Researcher: The target is the bacterial copper-exporting P-type ATPase A, with this sequence: MKEKLIIEGMSCNHCVMHVKNALVEVPGVKSVEVSLEDKCAIVEGENLSKENLKKAVEEMGYDVVDI

The starting antibody Fv, with heavy (HC) and light (LC) chains each numbered sequentially, is: VH: QVQLVQSGAEVKKPGSSVKVSCKASGGTSDLKAVSWVRQAPGQGLEWMGWIALSNGDTNYAQKFQGRVIITADESSNTAYMELNSLKSEDTAVYYCAKKDYNLPSSSSPSTPMGLDIWGQGTMVTVSS VL: DIVLTQTPLSLPVSLGDQASISCRSSQSLVLSNGITFLHWYLQKPGQSPKLLIYKVSNRASGVPDRFSGSGSGTDFTLKISRVEAEDLGVYFCSQDYNPDLPTFGAGTKLELK

The predicted pose of the binder on its target:
């Protein structure tokens, strides 16, 4: 199962690292790729909750504008 | 609440290796990621590295790069830290620690960003 | 590497005193979104560290409200409004502003006079 999150507010490499680490902690996540250039995160895993993925990113202070 | 249970104390000779285990037990959450932190006697805390259990991705502090190997077995909720080429200054208590990730709810506070669950520590003594 | 400098290193108190511990960072711990990656831990004698305060001022679960954190940018303070015997131990500040290289302060030992 693969989800793509469109994220606004990521402007630095530290931002990317924090988003990646937050998404790794979400139940069901197996891999995370975050692109500063494309302003997105690609999440692969099993039984992924869009609400939990969105919450994890938003708790780090970034906006999830589309899943 | 999940507990992190570590393997027992070890006495090692210089030049040898040690492998410490950290197993999650109790609670309802699977172990997703683990940090390793050490503390020399009477000294402060020193972060060593981190692993994501699901895919084995690791990150090591520069001081330990090349000597530390962190691994995990997701099926058993267990992480391992191996430190090679031991020296007397590696005598320390070694901790595993994690963030307690909870599912979001309408009334939940923000997820803690610090390490809020720690193992009991494993004393490793390096002496000739 | 981000260096955290704690002062004082030893803080002798009487029970009931107010206590104040400083942590100074070698660089700002604030991202552009306003989040500050500074945390406090308490290690009681013979125990593992426990998270006390996260993101400057948020108390961890079960932490009494006599503990408060404040600060901004590079200068942070932990205050205990009325020290109790269970508060004795070593306090560490910590940053994960760079999550690939978290660091800790050297610690402040809160002890009885």
């Amino acid at each position: 199962m693969k989800e793509k999150l469109i994220i606004e507010g990521m402007s630095c490499n530290h931002c990317v690292m924090h988003v990646k680490n937050a998404l790794v902690e979400v139940p069901g996540v197996k891999s995370v790729e975050v692109s500063l250039e494309d302003k997105c995160a690609i999440v692969e895993g099993e039984n992924l909750s869009k609400e939990n993925l969105k919450k994890a990113v938003e708790e780090m202070g970034y906006d999830v504008v589309d899943i | 609440q999940v507990q992190l249970v570590q393997s027992g104390a070890e006495v090692k000779k210089p030049g040898s290796s040690v492998k410490v285990s950290c197993k999650a037990s109790g609670g309802t959450s699977d172990l997703k990621a683990v940090s390793w932190v050490r503390q020399a006697p009477g000294q402060g805390l020193e972060w060593m590295g981190w692993i994501a259990l699901s895919n084995g991705d690791t990150n090591y502090a520069q001081k330990f790069q090349g000597r530390v190997i962190i691994t995990a077995d997701e099926s058993s909720n267990t992480a391992y830290m191996e430190l090679n080429s031991l020296k007397s200054e590696d005598t320390a208590v070694y901790y595993c620690a994690k963030k307690d990730y909870n599912l979001p709810s309408s009334s939940s506070p923000s997820t803690p960003m610090g390490l809020d669950i720690w193992g009991q520590g494993t004393m490793v003594t390096v002496s000739s | 590497d981000i260096v955290l400098t704690q002062t004082p290193l030893s803080l002798p108190v009487s029970l009931g005193d107010q206590a104040s511990i400083s942590c100074r960072s070698s660089q700002s711990l604030v991202l552009s979104n306003g989040i500050t990656f500074l945390h406090w831990y308490l290690q009681k004698p013979g125990q593992s560290p426990k998270l006390l305060i996260y993101k400057v001022s948020n108390r961890a679960s079960g932490v009494p409200d006599r503990f408060s954190g404040s600060g901004s940018g590079t200068d942070f303070t932990l205050k205990i409004s009325r020290v109790e015997a269970e508060d004795l131990g070593v306090y560490f500040c910590s940053q994960d502003y760079n999550p690939d290289l978290p660091t800790f302060g050297a610690g402040t030992k809160l002890e009885l006079k």

Modeller: All structures and binding outcomes here are computed predictions, with nothing measured in an assay.

Researcher: The first round changes Y to R at HC position 101 and I to W at LC position 35. The tyrosine lies against target E25, V26 and P27, and the isoleucine against M60. What happens?

Modeller: The pair scores above the start and becomes the running best. HC R101 forms salt bridges with target E25 and E59, while LC W35 covers E59, M60 and G61. The HC shifts its contacts from target K30 toward V24 and E25. Charge pairing and broader packing could both help, but this round cannot separate them.

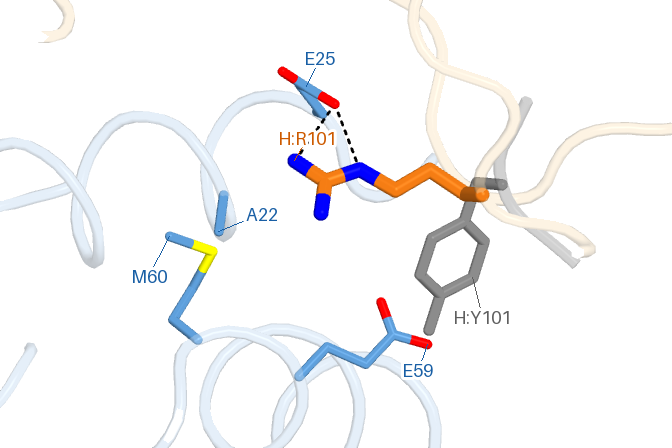
HC Y to R at position 101 near target E25 and E59, with the old binder overlaid on the new pose, the old side chain gray, the new one orange and target residues blue. Dashes in these pictures mark polar contacts in a single prediction; the text goes by what most predictions agree on, which may be fewer bonds.

Researcher: Next come N to P at HC position 59, which has no lasting target contact, and S to I at LC position 32, which hydrogen-bonds to target S11 and the G9 backbone.

Modeller: This comes out behind the running best in the prediction. HC P59 makes no stable contact either, and LC I32 only grazes target S11, C12 and C15. Losing the serine's hydrogen bonds may be costly, though proline could also disturb its own loop.

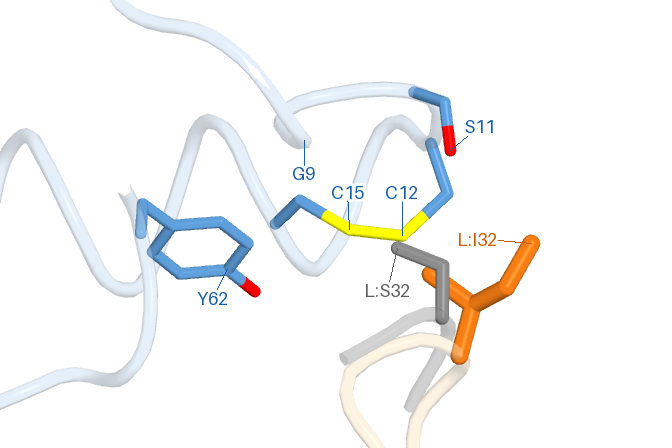
LC S to I at position 32, near target G9, S11, C12 and C15.

Researcher: What about L to S at LC position 31 with N to F at LC position 98? Both original residues touch target H14, and the leucine also meets H18.

Modeller: The result is inferior by the score. LC S31 hydrogen-bonds to target H14 and Y62, and LC F98 still meets H14. The new bonds may not repay the loss of leucine's packing, although the phenylalanine could share the blame.

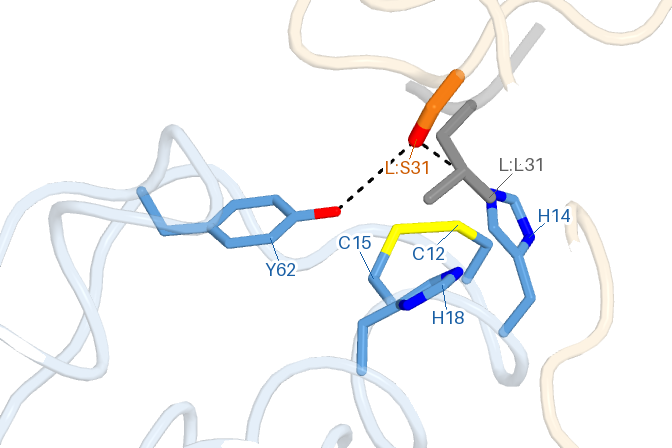
LC L to S at position 31, near target H14, H18 and Y62.

Researcher: And K to R at HC position 32, where the lysine just brushes target E25?

Modeller: That is computed to be favorable and joins the running best. HC R32 rests against target P27. The positive charge is unchanged, so the benefit probably comes from arginine's longer reach and flat guanidinium group.

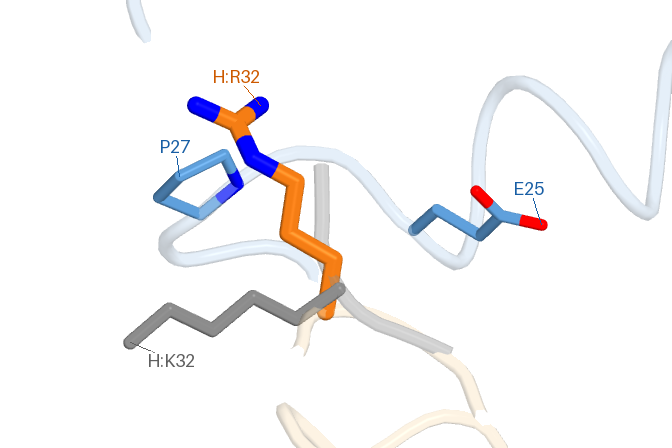
HC K to R at position 32, near target E25 and P27.

Researcher: Now take N to E at HC position 102 and P to R at LC position 99. The asparagine skims target K55, and the proline sits against M17 and H18.

Modeller: This scores far below the running best. HC E102 finds no lasting partner, LC R99 still meets target M17 and H18, and LC D100 loses its hydrogen bond to N21. The contacts hardly explain so large a drop. Proline may hold CDR-L3 in shape, but either mutation could be responsible.

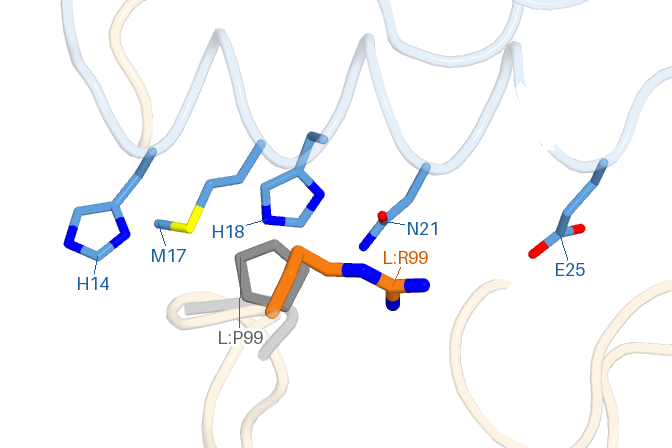
LC P to R at position 99, near target M17, H18 and N21.

Researcher: HC S54 hydrogen-bonds to the target backbone at V24 and V29. How does S to L at that position fare?

Modeller: It is computed to be unfavorable. The leucine makes only glancing contacts with target V24 and the stretch from V26 to K30. A bulky nonpolar side chain probably fits poorly against this exposed backbone.

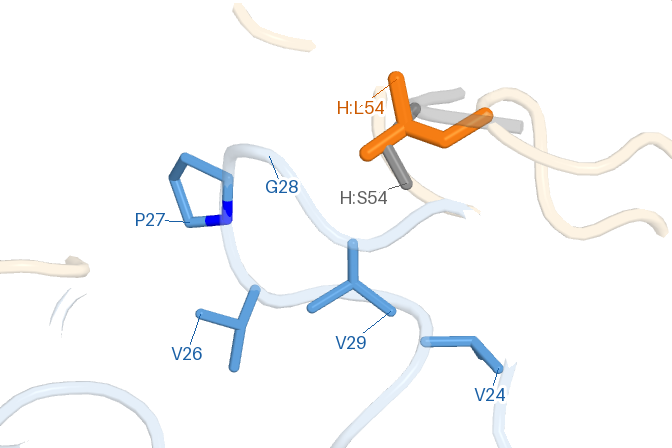
HC S to L at position 54, near target V24 and V26 through V29.

Researcher: This round has two HC mutations: L to F at position 103, in light contact with target N52 and K55, and M to I at position 113, against M60.

Modeller: Together they come out ahead in the prediction, and both enter the running best. HC F103 spans target E25, V26, P27, N52, K55 and A56, while HC I113 stays on M60. HC R32 gains a hydrogen bond to the V26 backbone. The ring plausibly fills the space between two target helices, though neither mutation is isolated.

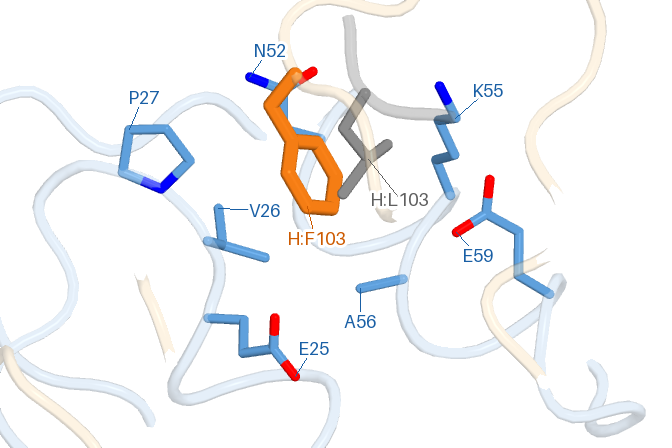
HC L to F at position 103, among target E25, V26, P27, N52, K55 and A56.

Researcher: What about S to A at HC position 54? The serine now bonds to the backbone of target V29.

Modeller: It scores about level with the running best, so serine stays. Alanine only brushes target V29 and K30, but HC R32 picks up a bond to the V29 backbone. The hydroxyl seems dispensable, which suggests that leucine's problem is its nonpolar bulk.

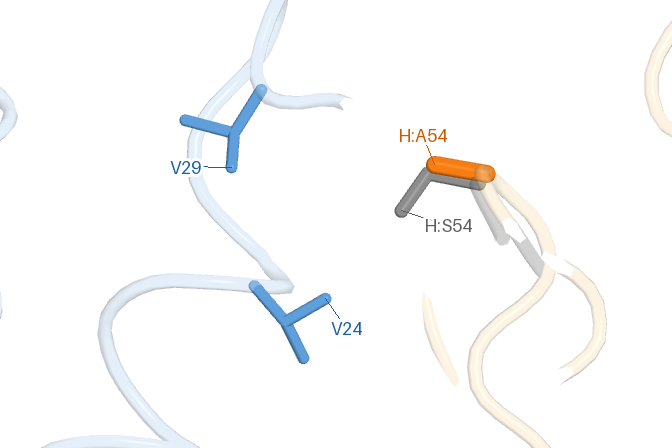
HC S to A at position 54, near target V24 and V29.

Researcher: HC A52 sits against target V24. What does A to L at position 52 do?

Modeller: It comes out far behind in the prediction. Leucine still meets V24, but HC R101 loses contact with target A22, and LC S32 loses its bond to the G9 backbone. There is probably room for little more than a methyl group, so extra bulk displaces other parts of the interface.

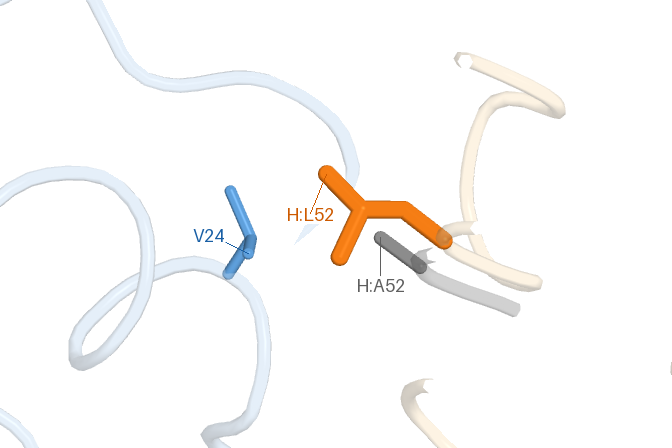
HC A to L at position 52, beside target V24.

Researcher: Next is N to T at HC position 102, whose backbone hydrogen-bonds to target K55.

Modeller: The score is essentially unchanged, and asparagine remains. Threonine makes the same bond, which uses the main chain and so presumably depends little on the side chain.

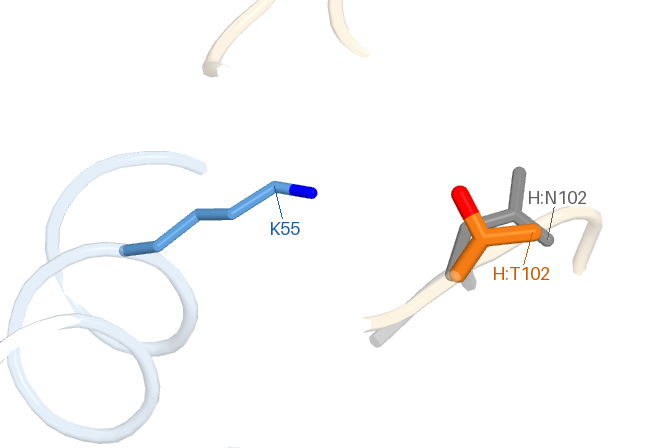
HC N to T at position 102, beside target K55.

Researcher: Consider R to Y at HC position 101 with N to D at LC position 98. The arginine touches target A22 and forms salt bridges with E25 and E59, while the asparagine meets H14.

Modeller: The combination scores below the running best. HC Y101 keeps only packing against target E25, and LC D98 stays on H14. Losing both salt bridges is the likeliest cause, though the added negative charge on the LC may contribute.

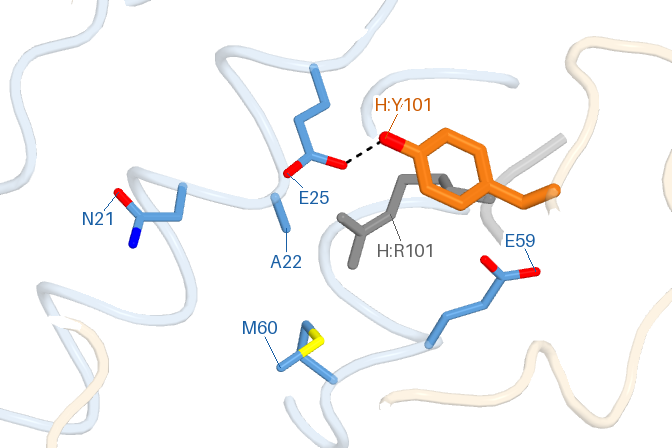
HC R to Y at position 101, near target A22, E25 and E59.

Researcher: How about S to N at HC position 110 and P to K at LC position 99? The serine hydrogen-bonds to target E59, and the proline contacts M17 and H18.

Modeller: That design is far inferior by the score. HC N110 loses the bond, and LC K99 lies against target H18 and N21, leaving M17. A new salt bridge from HC D57 to target K20 does not compensate. Both replacements of this proline by a long, positive residue accompany large drops, suggesting that it matters, though each comes with another mutation.

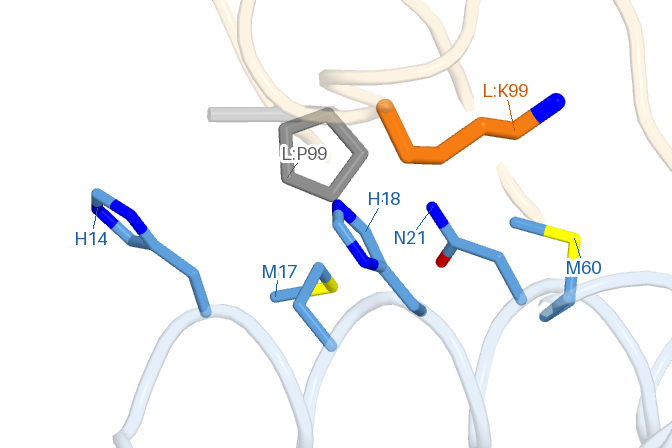
LC P to K at position 99, near target M17, H18 and N21.

Researcher: Now F to M at HC position 103 comes with D to A at LC position 100. The ring lies between target E25 to P27 and N52, K55 and A56. The aspartate touches M17 and hydrogen-bonds to N21.

Modeller: These are computed to be unfavorable. HC M103 merely grazes target V26, and LC A100 keeps M17 but cannot make the side-chain bond to N21. Like leucine, methionine seems a poor substitute for the broad ring, though either loss could lower the score.

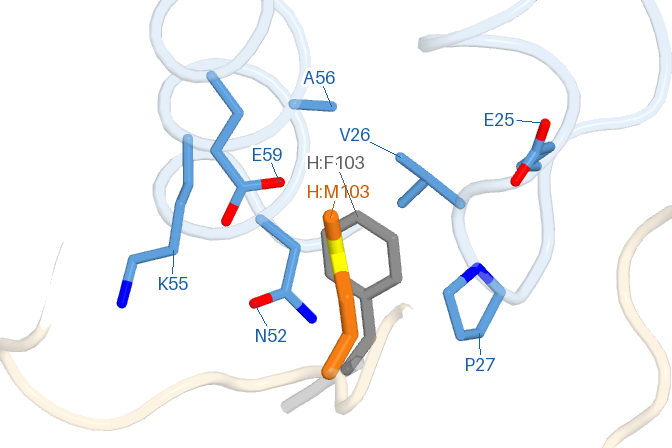
HC F to M at position 103, among target E25, V26, P27, N52, K55 and A56.

Researcher: On the LC, what about L to I at position 31 and W to M at position 35? The leucine contacts target C15 and H18, and the tryptophan covers E59 to G61.

Modeller: The prediction puts them behind the running best. LC I31 meets target Y62 instead, and LC M35 reaches only M60. Both positions remain hydrophobic, so shape and coverage probably matter, in shares this round cannot reveal.

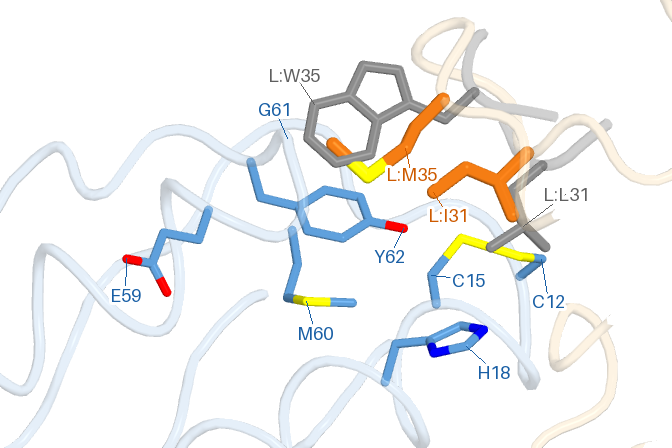
LC L to I at position 31 and W to M at position 35, near target C15, H18 and E59 through Y62.

Researcher: On the HC, take R to K at position 101 and S to D at position 105. The arginine bridges target E25 and E59 and touches A22, while the serine rests on K55.

Modeller: They score below the running best. HC K101 still touches target E25 but forms a salt bridge only with E59, and HC D105 makes no salt bridge with K55, only faint contact. Arginine's forked tip may serve two glutamates better than lysine's single amine, although the aspartate clouds the comparison.

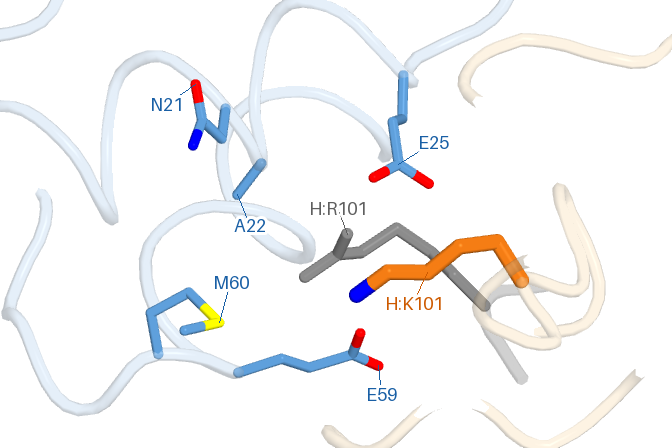
HC R to K at position 101, near target A22, E25 and E59.

Researcher: What does W to I at LC position 35 do alone? The tryptophan lies across target E59, M60 and G61.

Modeller: It is inferior by the score. Isoleucine just brushes M60 and G61, and LC L31, LC S32 and HC R101 each lose a contact. This isolates a predicted benefit from tryptophan, probably because its wide ring covers the end of the target helix and steadies the pose.

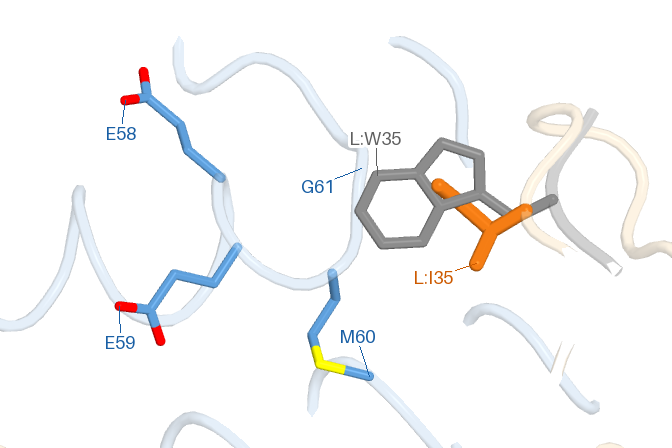
LC W to I at position 35, near target E59, M60 and G61.

Researcher: And S to N at HC position 54, where serine bonds to the target V29 backbone?

Modeller: It comes out roughly even in the prediction, so serine is kept. Asparagine hydrogen-bonds to the backbone of target V24, V26 and V29, and its own backbone bonds to K30, while HC R32 loses its bond to V26. The extra bonds bring no evident gain, perhaps because they largely replace bonds to water.

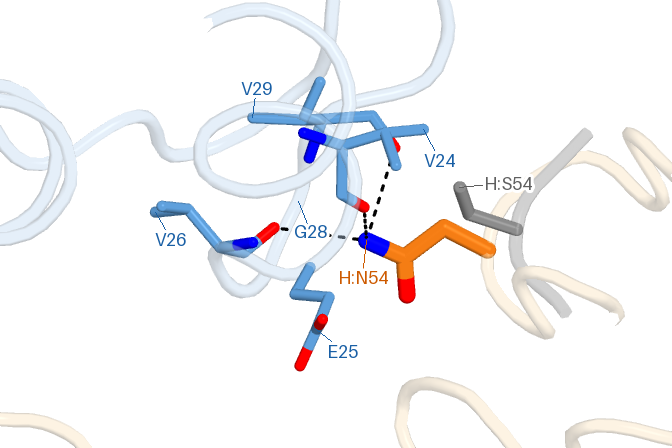
HC S to N at position 54, near target V24, V26 and V29.

Researcher: Which design is best overall?

Modeller: The one from round seven, which scores far above the start and has a confidently predicted interface. It carries HC R32, R101, F103 and I113, plus LC W35: VH: QVQLVQSGAEVKKPGSSVKVSCKASGGTSDLRAVSWVRQAPGQGLEWMGWIALSNGDTNYAQKFQGRVIITADESSNTAYMELNSLKSEDTAVYYCAKKDRNFPSSSSPSTPIGLDIWGQGTMVTVSS VL: DIVLTQTPLSLPVSLGDQASISCRSSQSLVLSNGWTFLHWYLQKPGQSPKLLIYKVSNRASGVPDRFSGSGSGTDFTLKISRVEAEDLGVYFCSQDYNPDLPTFGAGTKLELK

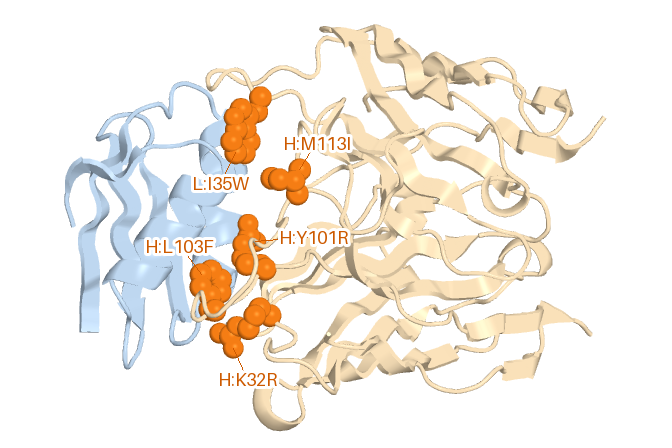
The whole final complex, with the target pale blue, the binder pale orange and side chains differing from the start as orange spheres.

Researcher: What does this target want from a binder?

Modeller: The predictions favor arginine at HC 101, between target E25 and E59, and at HC 32, beside E25 to P27. They favor broad aromatic rings: tryptophan at LC 35 over target E59 to G61, and probably phenylalanine at HC 103 between P27 and K55. HC 52 should stay small against target V24, while HC 54 tolerates serine, alanine or asparagine.

Paired mutations suggest, less firmly, keeping LC L31 and P99 near target H18, along with the hydrogen bonds from LC S32, LC D100 and HC S110. The predictions argue against leucine at HC 52 or 54, smaller replacements for the two rings and, tentatively, a long positive side chain at LC 99.